The starting design is a 77-residue minibinder that lays two helices against a largely beta-stranded surface of its target, rodent cilia- and flagella-associated protein 251. All structures and outcomes here are computed, and none has been confirmed by experiment.

Target sequence: MTWSFGWNSSLPVYYLRDQNHRVLLYVCAHTAVIYDVFRNTQYHLQGHPNVISCLCVSADRRWIATADKGPACLIIIWDSFTGIPVHTIFDSCPEGNGIRAIAITHDAKYLATISDAEIQKVCIWKWTLAVETPACTLELPKEYGFQ

Starting binder: SREDALKEIYEIFVAQYNLARRNNGISIDSFLDIFRDYAKKKGLIPDDDDDYFVFEDEDGNRFYVSFDELREVLRRQ

Predicted starting complex, target first:
């Protein structure tokens, strides 16, 4: 059993279940970790080729979305109960810089992402479809960019 | 229904705006100005009424969306 110690404290930590089933989600470098406090077990969400830069969880805590920063960056959506990836968006930032921010809509139908690039794009993905391109892309003027 | 489709369209723009607001500090007015410029470039604004834009879904269905109504939806966030 591989055990990860420490976590990226600049990223959020989520409770995935209710107070009677304390299950935590946090990031350790390239891996997201689902930690079951009661069982004292870790399950590792592995698949990112680069360090995970952002993550979010759907309102019902069913879906986990993770994104990374670097070449060949990915967005991966995981089932929080099984830890199995259900969708992967390849080439999510063609500039090769990765994803800086991610959110999922309340109904979990869409992901919103902001690229980590000099000229940032705010993209909407209908991730439940097998798509390679965003449903909507908005390019931000440089004066609104953040490095 | 048409009402359900508009609600879904609004959720898309709310998600896009909220993320840009949180990460980049963009105001509602700036967000809508940026989107209006995009929509003009893509030919999505009707020639005879510039308060609307056309949204096309994955199935090719087209919806007329009011900028004024979208502004009010974003303000309620």

Residues numbered 100 and above belong to the target, and lower numbers to the binder. Helix 1 runs from the target's K109 and Y110, across a nonpolar patch including I124 and I114, to R100. Helix 2 covers the target's L138, P141 and Y144. This design is the first lead.

## Variant 1: positions 31 and 58

The substitutions are F to L at position 31, which rests on the target's L138, and E to L at position 58, a loop site touching L129. According to the prediction, this variant binds far worse than the current lead. No reliable pose emerges. Leucine may underfill the space left by the ring, but either change could be responsible.

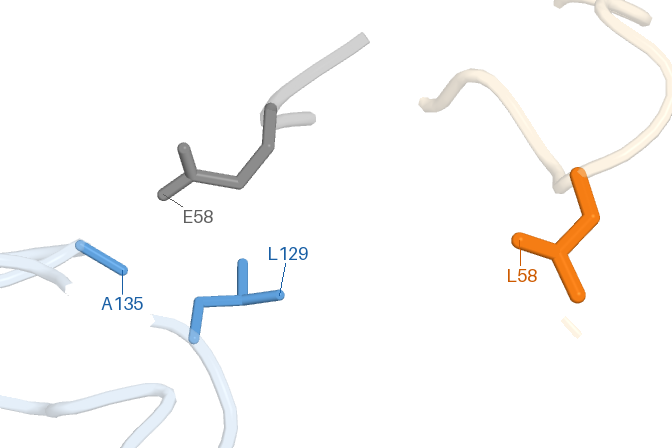
E to L at position 58 near target L129 and A135, overlaid on the earlier pose, with the old side chain gray, the new one orange and target residues blue. The close-ups each come from a single predicted structure, whose polar contacts are dashed; some don't hold up in repeat predictions, and the text doesn't count them.

## Variant 2: positions 23 and 58

N to D at position 23 accompanies E to Y at position 58. N23 hydrogen-bonds to the target's R100 and lies against A101 and I114, while E58 touches L129. In this model, the pair leaves the binder much worse at binding, with its placement uncertain. Aspartate might pair with arginine, but a charge beside nonpolar residues could cost more than it gains.

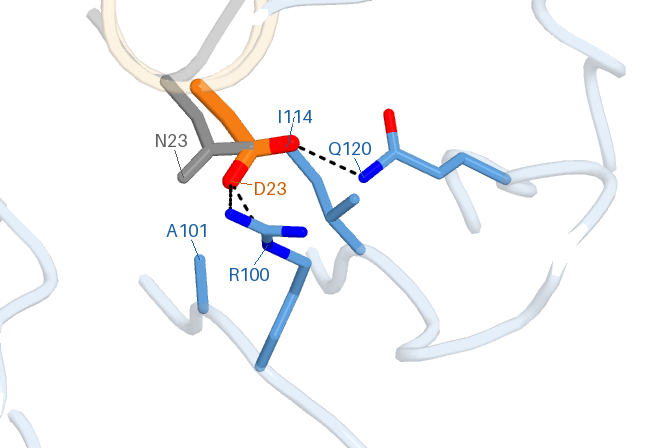
N to D at position 23, with target R100, A101 and I114.

## Variant 3: positions 22 and 31

Here the changes are R to Y at position 22, which only grazes the target's A103, and F to I at position 31, over L138. The predicted change in binding is a large decrease, and no trustworthy complex forms. The loss of F31 is again a suspect, though the tyrosine cannot be cleared.

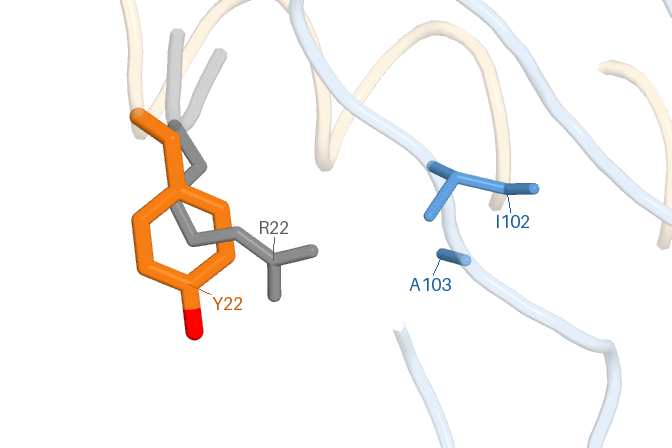
R to Y at position 22, overlaid on the earlier pose beside target I102 and A103.

## Variant 4: positions 8 and 58

E to H at position 8 comes with E to K at position 58, the neighbor of the target's L129. E8 forms a salt bridge with the target's K109 and both hydrogen-bonds to and packs against Y110. As modelled, the substitutions render the binder far less sticky toward the target. The pose is unresolved, but removing two negative charges plausibly suits this lysine-bearing region poorly.

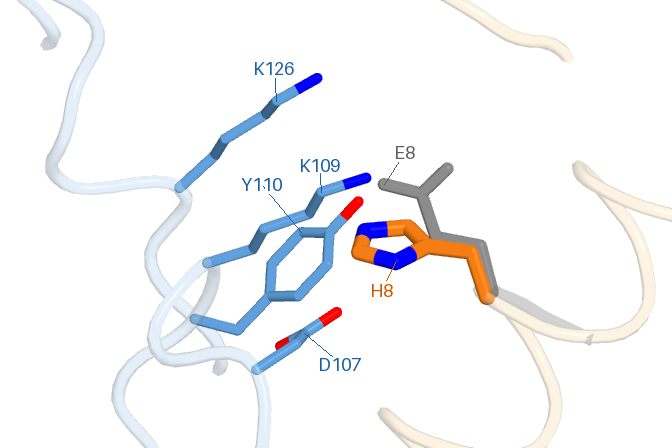
E to H at position 8, overlaid on the earlier pose near target K109, Y110 and K126.

## Variant 5: positions 16 and 38

This variant has Q to K at position 16 and Y to W at position 38. Q16 hydrogen-bonds to the backbone of the target's V122 and contacts V122, I124 and L138; Y38 also meets L138. Once both are introduced, the predicted interaction weakens sharply and has no dependable geometry. Burying lysine among nonpolar side chains is a likely penalty.

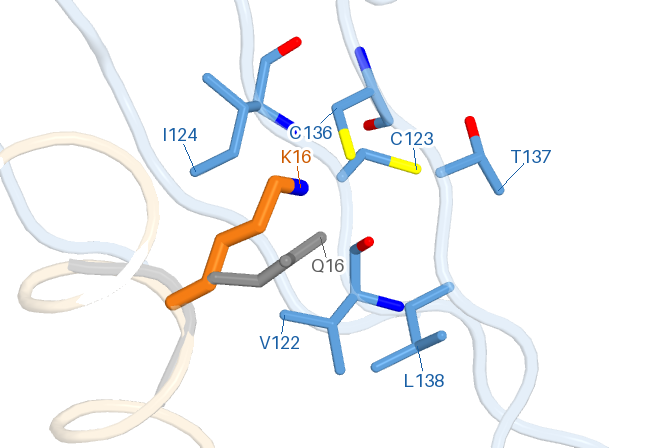
Q to K at position 16, overlaid on the earlier pose among target V122, I124 and L138.

## Variant 6: positions 31 and 34

Helix 2 receives F to V at position 31, over the target's L138, and I to Y at position 34, against P141 and Y144. The prediction has this variant binding far worse than the current lead, without a settled pose. Valine may leave a cavity, tyrosine may crowd its neighbors, or both.

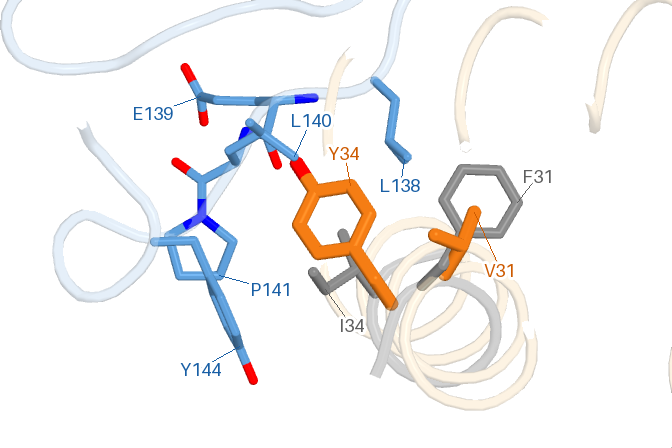
I to Y at position 34 and F to V at position 31, overlaid on the earlier pose along target L138, P141 and Y144.

## Variant 7: position 8

E to F at position 8 replaces the glutamate that engages the target's K109 and Y110. In this model, the binder becomes much worse at binding and cannot be placed reliably. Here the loss belongs to one substitution. Phenylalanine can make neither the salt bridge nor the hydrogen bond, which suggests that packing on Y110 is not enough.

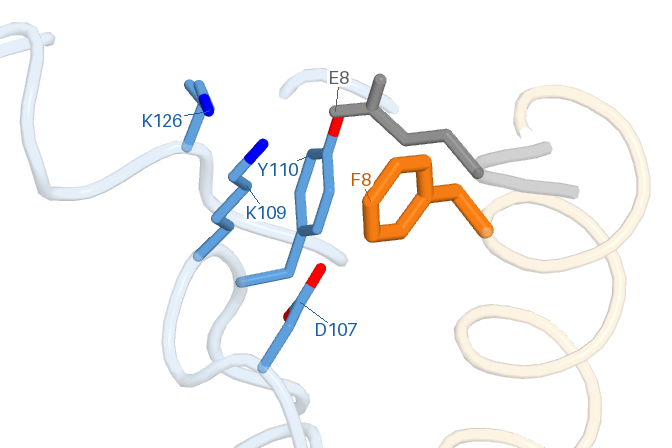
E to F at position 8, with target D107, K109 and Y110.

## Variant 8: positions 26 and 31

I to L at position 26, a loop residue against the target's L140 and Y144, is paired with F to V at position 31, over L138. Computed binding shows a large decrease, with no credible pose. Every smaller residue tried at position 31 has accompanied such a drop, which implicates the missing ring, although always alongside another change.

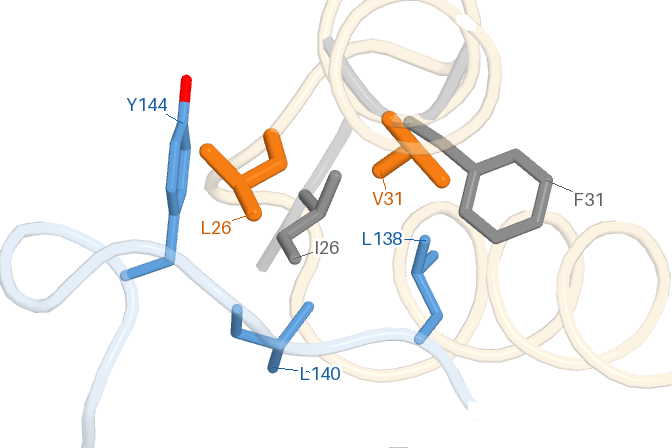
I to L at position 26 and F to V at position 31, overlaid on the earlier pose by target L138, L140 and Y144.

## Variant 9: positions 12 and 35

The substitutions are I to L at position 12, which sits on the target's Y110 and I124, and F to P at position 35, which sits on L138. They render the modelled binder far less sticky, and its position is uncertain. Proline is the likelier cause, since it removes a ring and lacks the backbone NH that helix 2 would use.

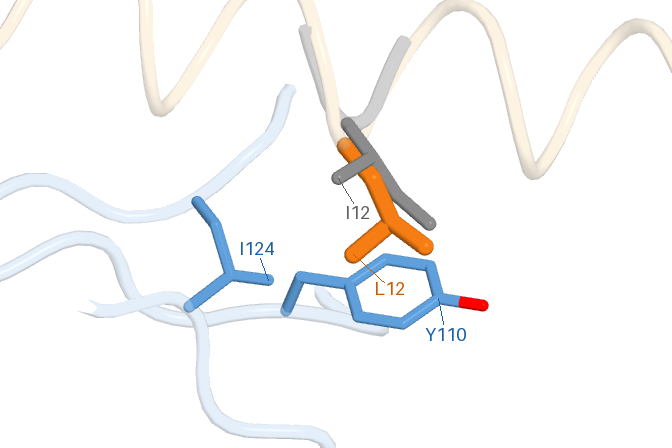
I to L at position 12, overlaid on the earlier pose against target Y110 and I124.

## Variant 10: positions 8 and 26

E to W at position 8, the partner of the target's K109 and Y110, joins I to Y at position 26, beside L140 and Y144. With these in place, the predicted interaction weakens greatly and no clear pose remains. The result fits a preference for glutamate over rings at position 8, though the tyrosine may contribute.

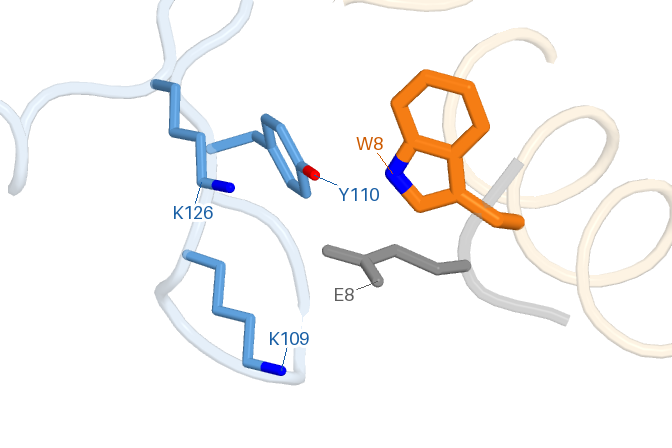
E to W at position 8, with target K109, Y110 and K126.

## Variant 11: position 11

E to D at position 11 shortens an acidic side chain lying near the target's similarly charged D107. According to the prediction, this variant binds far better and becomes the current lead.

D11 remains close to D107, so the contacts do not show relief of repulsion. Elsewhere, A15 gains packing on the target's T105, L19 on A103 and N23 on R100, while Q16 loses its hydrogen bond. Perhaps the shorter side chain lets helix 1 settle more snugly.

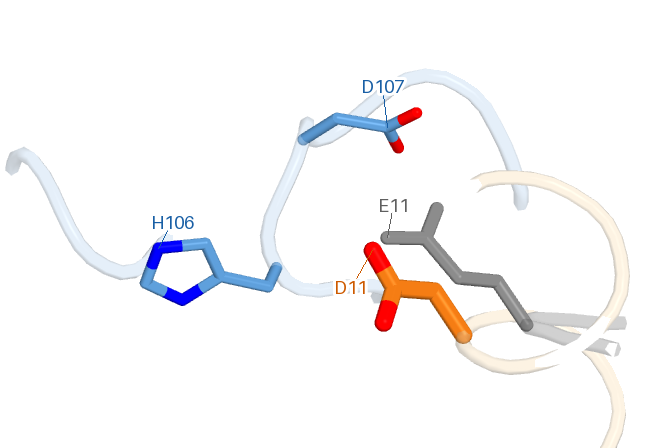
E to D at position 11, with target H106 and D107.

## Variant 12: position 24

N to M at position 24 replaces a residue that hydrogen-bonds to the target's Q120 and the backbone of Y144, and packs against L140 and Y144. In this model, it leaves the binder much worse at binding, with no convincing pose. The longer methionine may not fit this corner.

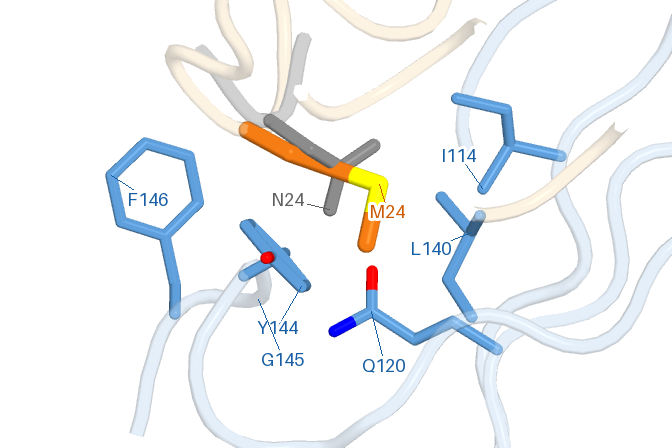
N to M at position 24, with target Q120, L140 and Y144.

## Variant 13: positions 24 and 34

N to F at position 24, amid the target's Q120, L140 and Y144, comes with I to W at position 34, which now touches P141. The expected change in binding is a large decrease, and the complex is poorly defined. Crowding is plausible, since both replacements are bulky.

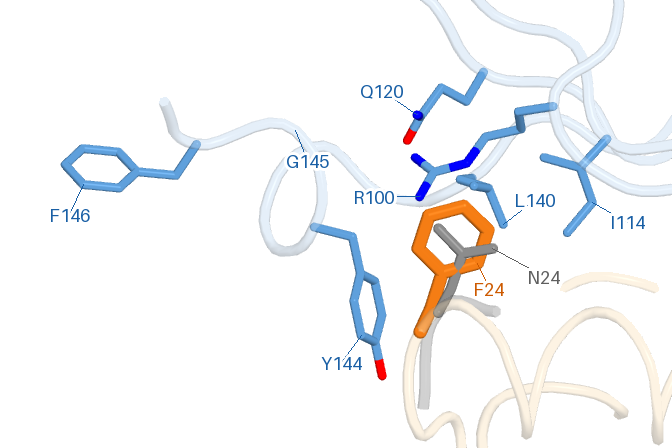
N to F at position 24, with target Q120, L140 and Y144.

## Variant 14: positions 16 and 38

Q to M at position 16 is combined with Y to W at position 38. In the current lead, Q16 contacts the target's V122 and I124, and Y38 lies along C136, T137 and L138. As modelled, the pair makes the binder far stickier, and both substitutions are carried forward.

M16 keeps the same partners, now with a nonpolar side chain to match them. W38 packs against C136 and L138 and hydrogen-bonds to the backbone of T137. F35 also reaches C136, while N23 loses packing on R100 and A101. Neither substitution is isolated, but W38 was also in variant 5, which points toward lysine as the problem there, although the lead has since changed.

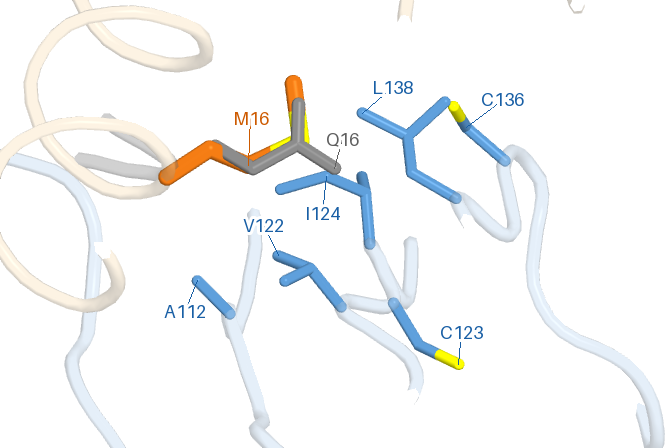
Q to M at position 16, with target V122, I124 and L138.

## Variant 15: positions 15 and 24

The changes are A to T at position 15, which touches the target's T105, and N to A at position 24, which hydrogen-bonds to Q120 and the Y144 backbone. Once they are introduced, the predicted interaction strengthens, and this becomes the current lead.

T15 spans the target's A103, I104 and T105, whereas A24 only brushes its neighbors. D11 gains packing on T105 and H106 and a hydrogen bond to the H106 backbone. L19 loses contact with A103, and S30 its hydrogen bond to Y144. Credit cannot be divided, but N24's hydrogen bonds appear dispensable here, so size better explains the results with methionine and phenylalanine.

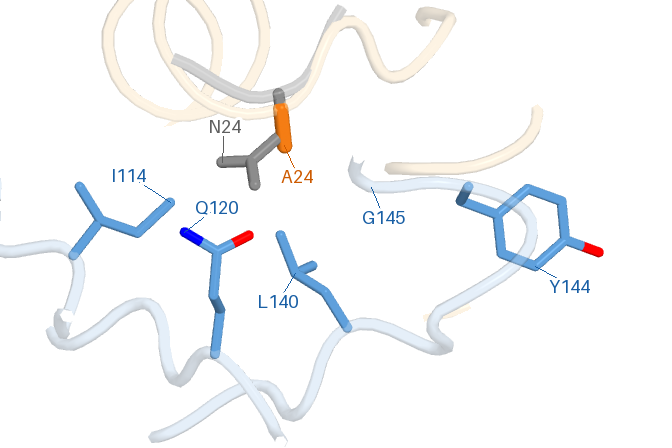
N to A at position 24, with target Q120, L140 and Y144.

## Variant 16: positions 19 and 20

L to Y at position 19 accompanies A to I at position 20. L19 nestles among the target's A101, I102, A112, T113 and I114, while A20 just reaches V122. The prediction has this variant binding far worse than the current lead.

Y19 gains A103 and a hydrogen bond to the I102 backbone but leaves A112 and T113. I20 packs against V122 and L140. N23 reaches F146 and S30 regains its bond to Y144, yet T15 loses A103 and F31 loses L138. The added bulk probably disturbs a close fit.

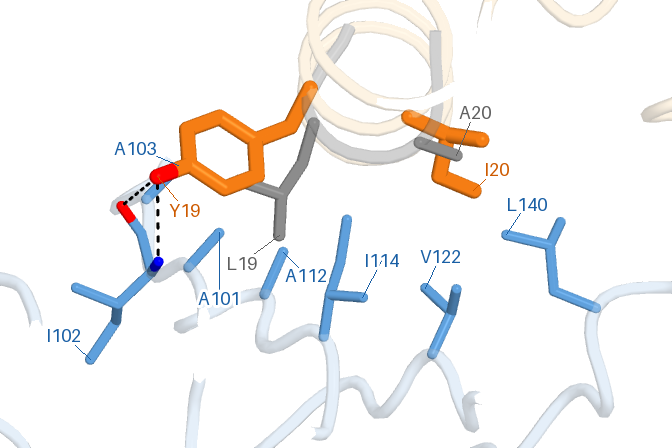
L to Y at position 19 and A to I at position 20, with target I102, A112, I114 and V122.

## Variant 17: position 58

E to Y at position 58 replaces a glutamate that now forms a salt bridge with the target's K126. In this model, the binder is about as good at binding as before, and the lead keeps E58. Y58 contacts K109 and Y110 and hydrogen-bonds to T128, perhaps an even trade. This tolerance hints that D23 caused the loss in variant 2, albeit on a different background.

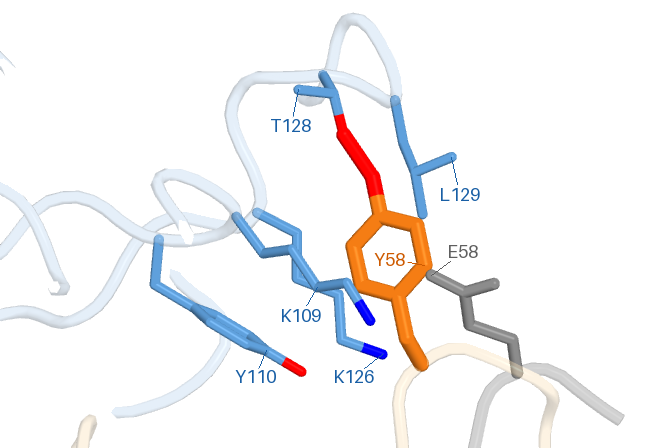
E to Y at position 58, with target K109, Y110, K126 and T128.

## Variant 18: position 26

I to F at position 26 enlarges a loop residue resting on the target's Y144. The predicted change in binding is a decrease, so I26 stays. F26 touches L140 and P141 as well as Y144, while E58 loses its packing on K126. The contacts do not clearly explain the loss.

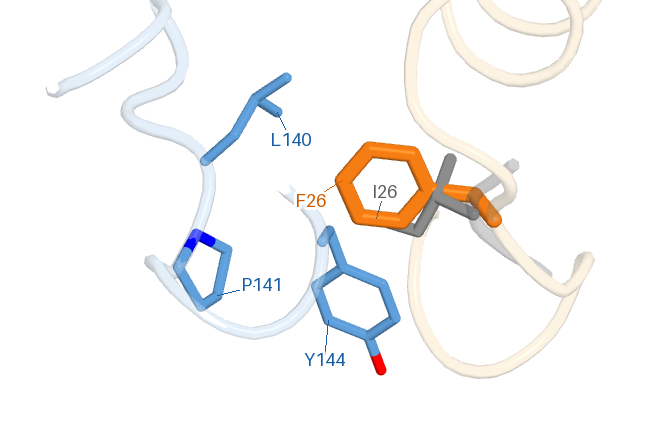
I to F at position 26, with target L140, P141 and Y144.

## The resulting design and the target's preferences

The best design is variant 15, which carries D11, T15, M16, A24 and W38. It has a confidently modelled interface and is predicted to bind far better than the start.

Final binder: SREDALKEIYDIFVTMYNLARRNAGISIDSFLDIFRDWAKKKGLIPDDDDDYFVFEDEDGNRFYVSFDELREVLRRQ

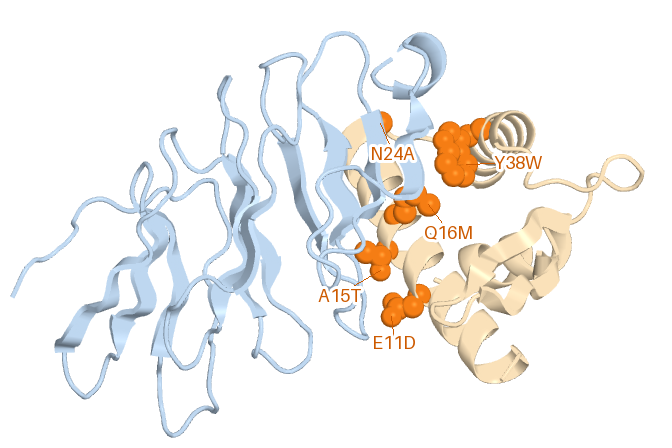
The final complex, with the target pale blue, the binder pale orange and side chains that differ from the start as orange spheres.

The predictions favor a closely fitted nonpolar center. On helix 1, I12 and M16 cover the target's Y110, V122 and I124, T15 meets A103 to T105, and L19 fills the patch around A112 and I114. On helix 2, F31, I34, F35 and W38 surround the target's L138, with the tryptophan also hydrogen-bonding to the T137 backbone.

At the edges, they favor glutamate at position 8 against the target's Y110, the short aspartate at 11 by the H106 and D107 backbone, neutral asparagine at 23, a small residue at 24 and isoleucine at 26. Position 58 accepts glutamate or tyrosine.

They disfavor rings at positions 8 and 26 and bulk at 24. Evidence from paired substitutions also argues, less firmly, against charge at 16 or 23, enlarging 19, 20 or 34, shrinking 31, and proline in helix 2.